A binder for this site on TsaE, a tRNA threonylcarbamoyladenosine biosynthesis protein from Cellvibrionales, faces a mixed chemical problem. Greasy side chains lie among charges and exposed backbone, so covering them means displacing water from polar groups that then need new partners.

Target sequence: MAQANTEAQLAITLDGEQQMVDFGVNLASAIDKIKSPLLILLNGDLGAGKTTISRGILQGLGHHGPVKSPTYTLVEPYKLDLGKIFHFDLYRLIDPEELEHIGFSDYLSEAVLCIIEWPENGGSYIPQPDITIDISLYQSGRKVTLDSQTDLGKKCIYQVQQK

The starting design, a 92-residue minibinder with three helices: PPLPADLTPAQRREHRRENREFRRRARALARRLARLGIDEAAGYEAILDEHLAVIDEVEAMQAEGGEVDEPTKSALRSARVQLIRLQMRAFD

Predicted complex (target, then binder):
Amino acid sequence: MAQANTEAQLAITLDGEQQMVDFGVNLASAIDKIKSPLLILLNGDLGAGKTTISRGILQGLGHHGPVKSPTYTLVEPYKLDLGKIFHFDLYRLIDPEELEHIGFSDYLSEAVLCIIEWPENGGSYIPQPDITIDISLYQSGRKVTLDSQTDLGKKCIYQVQQK
Amino acid sequence: PPLPADLTPAQRREHRRENREFRRRARALARRLARLGIDEAAGYEAILDEHLAVIDEVEAMQAEGGEVDEPTKSALRSARVQLIRLQMRAFD
């Protein structure tokens, strides 16, 4: 039967920084299996764990070294075995038009993976993502929800769920 | 997105710590690139200083609840384009 579902969702509860990193590593494994360019958006308040998950993803794809969110430069590039990866943080974006001035669309087209923190600040310059990750406080930890409306994002979420 | 004035005291302290850490890391990178003789790196620290000064002005305007005026926005855009271009050339 062909799948008629146009959306997929995964919700999990993570306790502590290490579980957030480990989840990022698990997501990186799924990304590597997809072998197609992906766009991931990360939503959550300051301190929710967006950069912690981003660090896990980059570490799982082979990055060695620190991972800090590029709040001032908006973008941090990585060249890993998978290809070019861009980590964006749009927290300090003054208006969405800045994305055009920095060549944002060119980075999206060059990358095998883009991770965007604070994507709401990018307005209409942010295309449909493959995965949206929402992070919120829940009890003593975090609730992390993954959503997708694309075939690639749905496949990626499915891979995350395989144990 | 939340303005700086909307942060809790704990979030504000963490924000300031991250800001200082970014500044130290960026300056260390600029000095390392200059020591390696990369031509484009010679201007990186000056552009970084200009960028950081504009950010401080933006944060001050936002902390007072005001909108960032257009000359300040224009300065930020210009500084960011230059800084990002240099960063990407150094990364290549």
């Amino acid at each position: 039967m062909a799948q008629a579902n146009t959306e997929a969702q995964l919700a999990i509860t993570l306790d502590g920084e290490q579980q957030m990193v480990d989840f990022g590593v698990n997501l990186a494994s799924a990304i590597d299996k997809i072998k197609s360019p992906l766009l991931i958006l990360l939503n959550g308040d300051l301190g929710a764990g967006k950069t912690t998950i981003s660090r896990g993803i980059l570490q799982g794809l082979g990055h060695h070294g620190p991972v800090k969110s590029p709040t001032y430069t908006l973008v941090e590039p990585y060249k890993l075995d998978l290809g070019k990866i861009f980590h964006f943080d749009l927290y300090r974006l003054i208006d969405p038009e800045e994305l055009e001035h920095i060549g944002f669309s060119d980075y999206l087209s060059e990358a095998v993976l883009c991770i965007i923190e604070w994507p709401e600040n990018g307005g209409s310059y942010i295309p449909q993502p493959d995965i949206t990750i929402d992070i919120s406080l829940y009890q003593s930890g975090r609730k992390v929800t993954l959503d997708s409306q694309t075939d690639l994002g749905k496949k990626c979420i499915y891979q995350v769920q395989q144990k | 997105p939340p303005l700086p004035a909307d942060l809790t005291p704990a979030q504000r302290r963490e924000h300031r710590r991250e800001n200082r850490e970014f500044r130290r890391r960026a300056r260390a990178l600029a000095r390392r690139l200059a020591r390696l003789g990369i031509d484009e790196a010679a201007g990186y620290e000056a552009i970084l200083d200009e960028h950081l000064a504009v950010i401080d002005e933006v944060e001050a305007m936002q902390a007072e609840g005001g909108e960032v005026d257009e000359p300040t926005k224009s300065a930020l855009r210009s500084a960011r384009v230059q800084l990002i271009r240099l960063q990407m050339r150094a990364f290549d």

All structures and outcomes here are computed predictions, untested by experiment. Mutations are always in the binder, and each variant is built on the running best.

## Variant 1: R80->Y

R80, on helix 3, hydrogen-bonds to the backbone of target Y72 and R92, touches target L74 and forms a salt bridge with target E98. Does R80->Y strengthen predicted binding?

Prediction: No, it weakens. The binder cannot be placed reliably, probably because tyrosine cannot reproduce arginine's charged network.

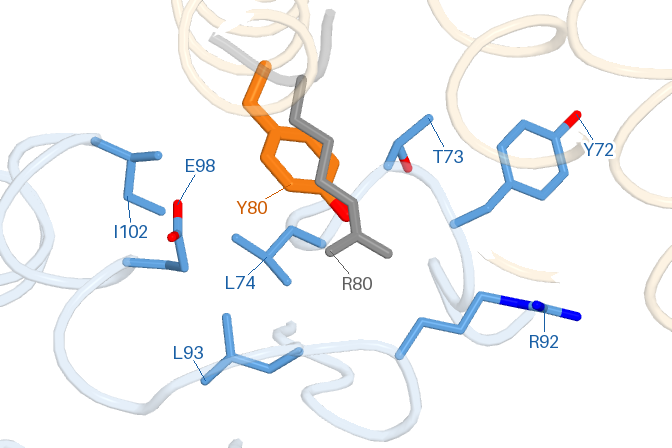
R80->Y, with the old side chain gray, the new one orange and target residues, including Y72, R92 and E98, blue. Each close-up shows one of several predicted models, with close polar atoms joined by dashes; only those that persist from model to model count as bonds in the text.

## Variant 2: E21->R, Q87->M

E21 (helix 1) pairs with target K68, while Q87 (helix 3) hydrogen-bonds to target V75's backbone and touches target P77. Would E21->R with Q87->M improve the design?

Prediction: No, it's a lateral change. R21 faces a like charge, and M87 packs against target V75 and P77 without the hydrogen bond. Neither polar link appears essential.

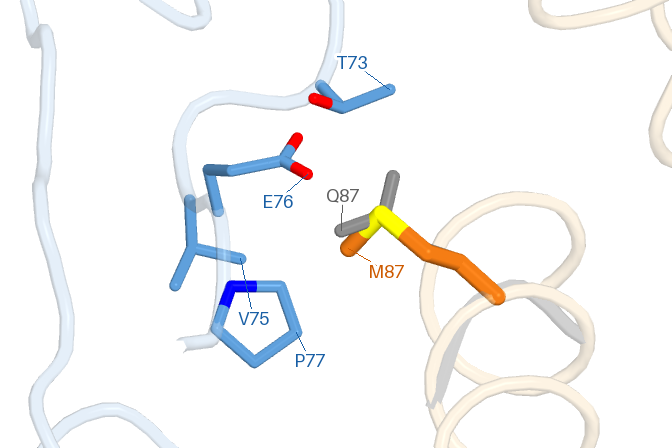
Q87->M beside target V75 and P77.

## Variant 3: L7->M, R25->E

L7, in the opening loop, has no steady partner, and R25 (helix 1) grazes target K68 and E76. Would you expect L7->M with R25->E to loosen the hold?

Prediction: No, the hold is about the same. M7 meets target Y91 and E25 pairs with target K68, but lost packing on helix 3 may offset this.

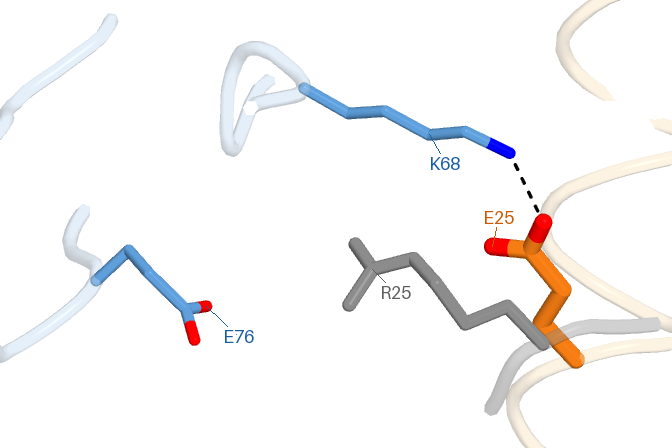
R25->E near target K68 and E76.

## Variant 4: F91->H

F91 ends helix 3, lying against target P77, Y78 and K79. Is the F91->H variant at least as good as the running best?

Prediction: Yes, it roughly matches it. Histidine keeps only target P77, suggesting that the other contacts add little.

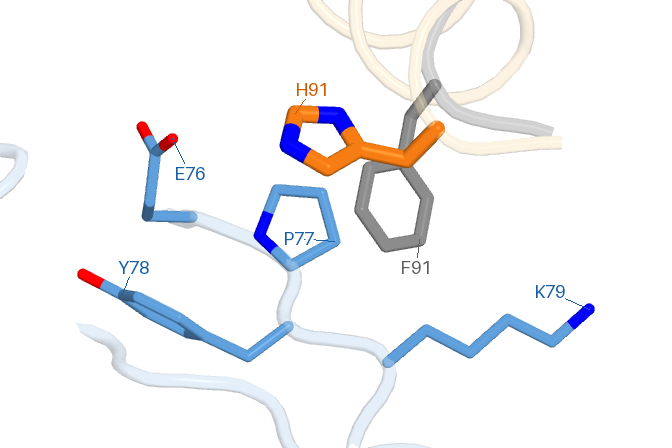
F91->H beside target P77, Y78 and K79.

## Variant 5: D49->A, V81->Y

D49 (helix 2) makes no lasting contact, and V81 (helix 3) rests on target H101 and I102. Would D49->A with V81->Y be an upgrade?

Prediction: Yes, and it becomes the running best. A49 stays clear of the target and Y81 only brushes the same pair, so local contacts don't explain the gain. New packing elsewhere, including binder R80 on target T73, may contribute.

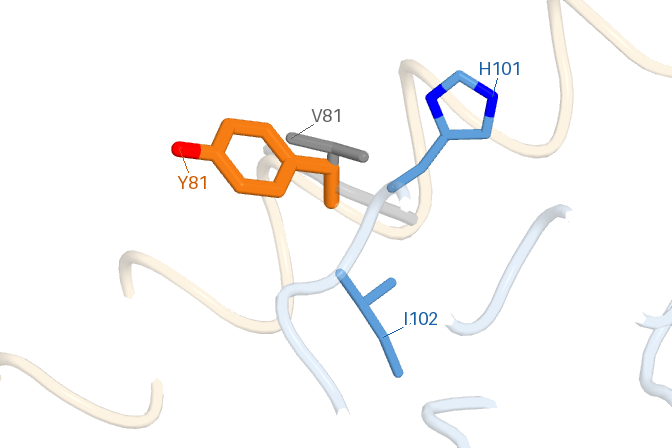
V81->Y beside target H101 and I102.

## Variant 6: P1->S, L52->F

P1, at the binder's tip, touches target Y91, W118 and N121, while L52 (helix 2) leans on target Y72. Does P1->S with L52->F tighten the modelled grip?

Prediction: No, it weakens. S1 only skims the surface, mostly around target I94, and F52 loses target Y72. Either loss could be responsible.

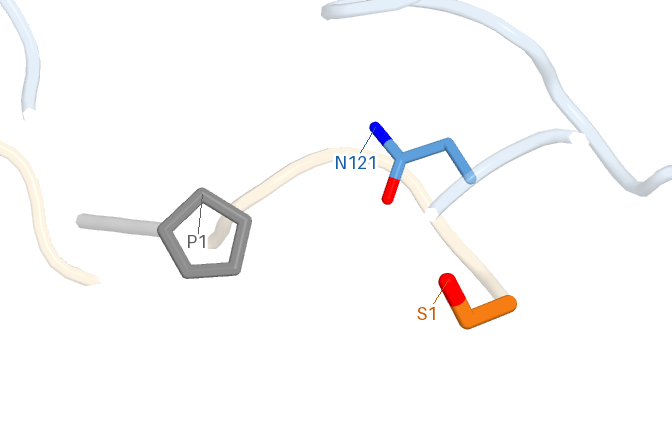
P1->S near target N121, with the old binder overlaid on the new pose.

## Variant 7: L76->R, I84->F

On helix 3, L76 covers target I94, and I84 sits against target T73, V75 and I102. Would switching to L76->R with I84->F be an improvement?

Prediction: No, a large setback, with no dependable binding arrangement. Charge on a greasy patch, a ring too bulky for its space, or both may be to blame.

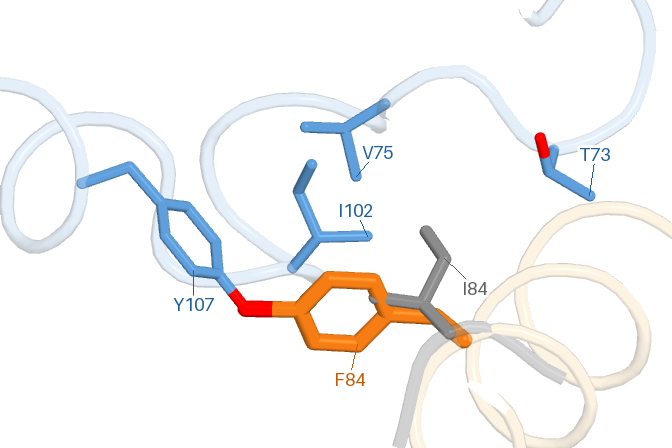
I84->F among target T73, V75, I102 and Y107.

## Variant 8: P2->S, R80->F

P2, in the opening loop, touches target L46 and W118, and its backbone hydrogen-bonds to target Y91. R80 still links the target's backbone and E98. Would you expect P2->S with R80->F to loosen the hold?

Prediction: Yes, greatly, and the binder's position becomes uncertain. This echoes the earlier aromatic at 80, though S2 may share the blame.

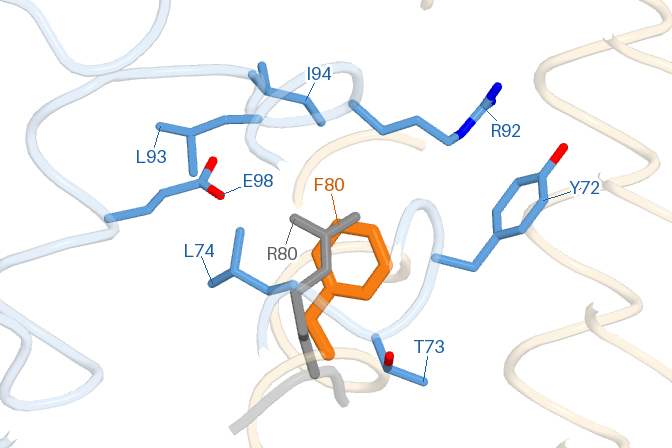
R80->F among target Y72, L74, R92 and E98.

## Variant 9: F22->L, L52->D

F22 (helix 1) contacts target Y72 and T73, and L52 touches the same tyrosine. Does F22->L with L52->D at least equal the running best?

Prediction: No, it falls far short, and no convincing complex emerges. Shrinking one side chain and making the other a short acid plausibly uncovers the tyrosine.

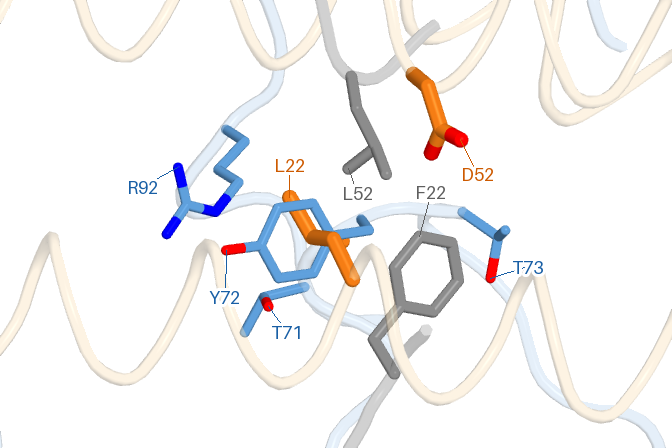
F22->L and L52->D near target Y72 and T73, with the variant overlaid on the earlier pose.

## Variant 10: Q87->H, F91->H

Q87 hydrogen-bonds to target V75's backbone, and both it and F91 touch target P77. Suppose we swap in Q87->H and F91->H. Is that an upgrade?

Prediction: No, a steep downgrade. Both histidines hydrogen-bond to target E76, but H87 loses glutamine's contacts. Since F91->H alone is tolerated in the starting design, suspicion falls on H87 or the combination.

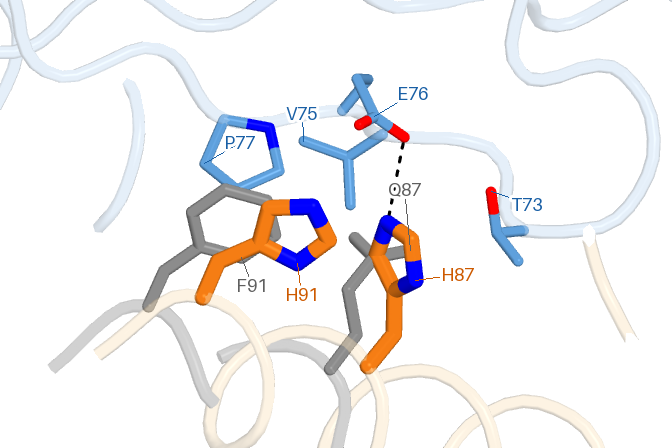
Q87->H and F91->H along target V75, E76 and P77.

## Variant 11: P1->Y, P2->W

The binder's first two prolines together contact target L46, Y91, W118 and N121. Does P1->Y with P2->W strengthen computed binding?

Prediction: No, it gets weaker. Both rings settle around target I94, which binder V68 stops touching. The loop may be trading its perch for a poorer one.

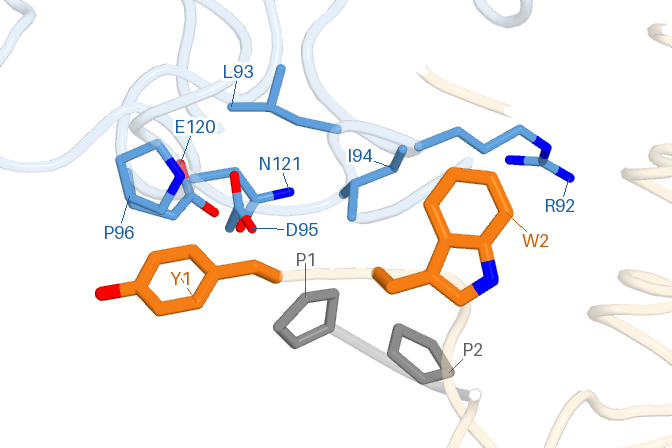
P1->Y and P2->W near target R92, I94 and N121, with the old binder overlaid on the new pose.

## Variant 12: R25->D, K73->M

R25 now pairs with target E76. K73 (helix 3) lies along target I94 and pairs with target D95. Would R25->D with K73->M improve on the running best?

Prediction: No, a major setback. D25 pairs with target K68 instead, and M73 keeps only the packing. Lost salt bridges, including binder E59's to target R92, are a plausible cause.

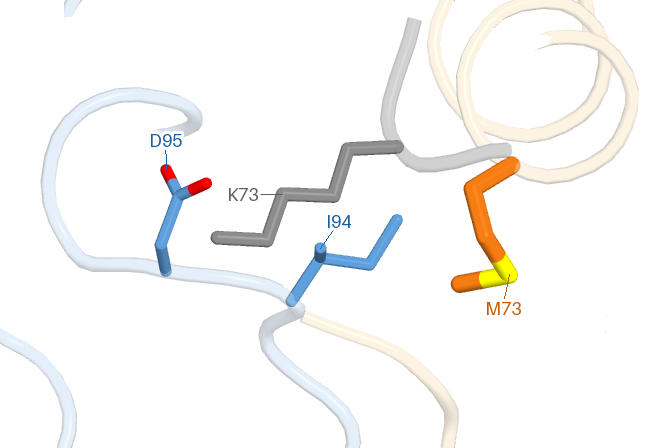
K73->M beside target I94 and D95.

## Variant 13: E14->R, H51->W

E14 (helix 1) has no regular partner, while H51 (helix 2) packs against target Y72 and hydrogen-bonds to its backbone. Would you expect E14->R with H51->W to loosen the hold?

Prediction: No, it tightens, giving a new running best. W51 keeps the hydrogen bond, R14 stays unengaged, and binder D56 gains a salt bridge to target R92. Helix 2 may sit better, though neither mutation is tested alone.

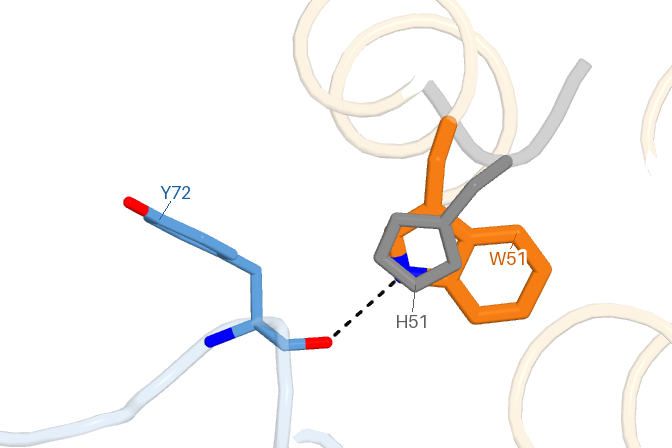
H51->W beside target Y72.

## Variant 14: Y81->V, L86->A

On helix 3, Y81 lightly touches target H101 and I102, and L86 makes no steady contact. Does Y81->V with L86->A keep pace with the running best?

Prediction: No, it falls far behind. V81 regains packing on both residues and A86 stays clear, so their contacts don't explain it. Together with variant 5, this hints that tyrosine suits position 81.

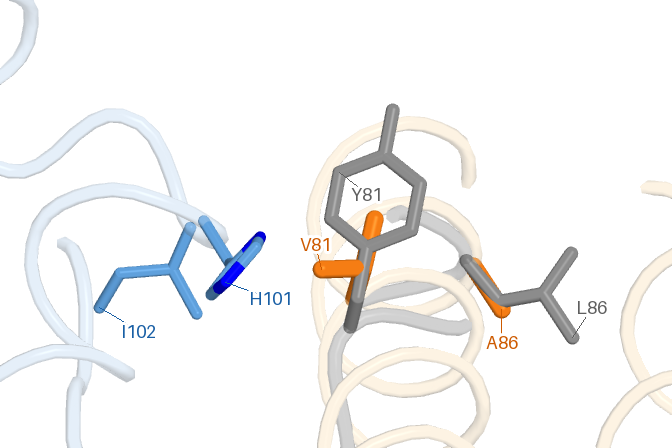
Y81->V and L86->A with target H101 and I102.

## Variant 15: L52->K

L52 still rests against target Y72. Would L52->K be an upgrade?

Prediction: Yes, and it becomes the running best. K52 keeps that contact, binder I55 and D56 join it, and D56 trades its salt bridge for a hydrogen bond to the tyrosine. Lysine's flexible stem may cover the ring while its charge stays in water, which neither aspartate nor phenylalanine could mimic.

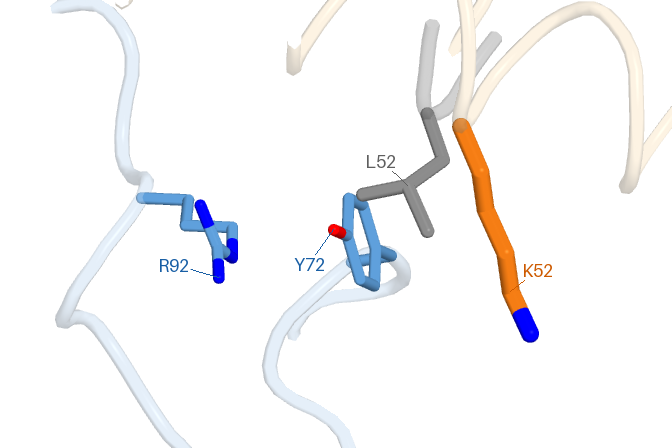
L52->K near target Y72 and R92.

## Variant 16: R80->K, F91->I

R80 retains its backbone hydrogen bonds and its salt bridge to target E98, and F91 touches target P77. Does R80->K with F91->I strengthen predicted binding?

Prediction: No, it weakens sharply. I91 touches target P77 and K79. K80 keeps the salt bridge but loses the backbone bonds, suggesting that charge alone is insufficient, although I91 may also cost something.

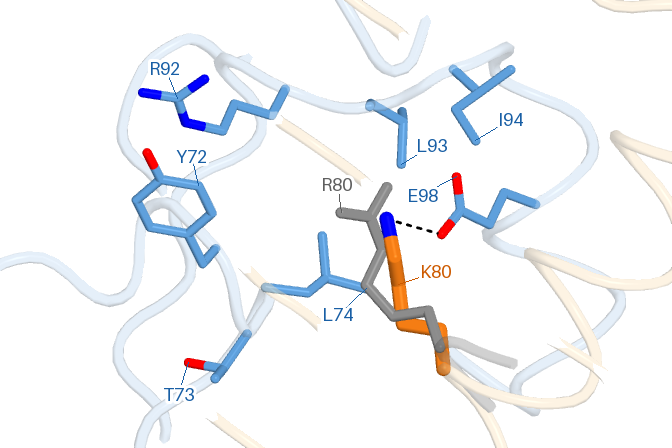
R80->K among target Y72, L74, R92 and E98.

## Variant 17: S78->T, I84->V

On helix 3, S78 grazes target H101, and I84 packs against target V75 and I102. Would S78->T with I84->V improve the design?

Prediction: No, a setback. T78 remains marginal, and V84 keeps both partners and adds target Y107. Binder R77 and R80 lose some packing, perhaps because the helix shifts.

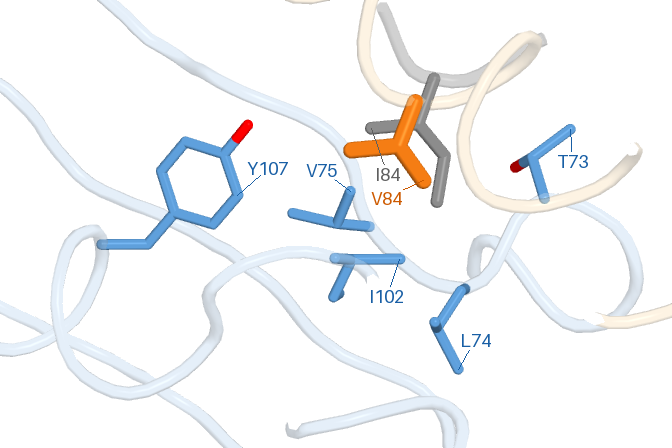
I84->V among target V75, I102 and Y107.

## What this target wants

The overall best is variant 15, which carries E14->R, D49->A, H51->W, L52->K and V81->Y. It is predicted to be far better than the start, with a confidently modelled interface.

Final sequence: PPLPADLTPAQRRRHRRENREFRRRARALARRLARLGIDEAAGYEAILAEWKAVIDEVEAMQAEGGEVDEPTKSALRSARYQLIRLQMRAFD

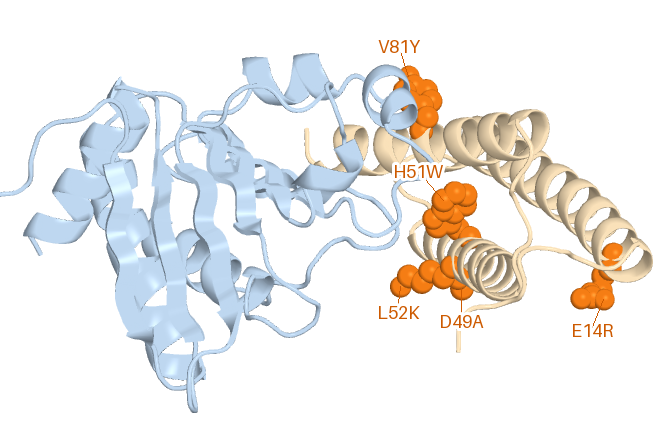
The final complex, with the target pale blue, the binder pale orange and the changed side chains as orange spheres.

The predictions favor an interface carried by binder helix 3, with arginine at 80 reaching both the target's backbone and its E98. Around it, binder L76, I84 and M88 supply aliphatic packing, K73 and R77 put positive charge near target D95, and Q87 bonds to target backbone. Tyrosine appears preferable at 81, though it is never tested alone.

On helix 2, they favor surrounding target Y72 with a hydrogen-bond donor such as tryptophan at 51 and a long, flexible lysine at 52, while binder E59 pairs with target R92.

They argue against replacing binder R80. More tentatively, since these mutations come in pairs, they disfavor charge at 76, resizing 84, aspartate or phenylalanine at 52, histidine at 87, neutralizing 73 and replacing the opening prolines.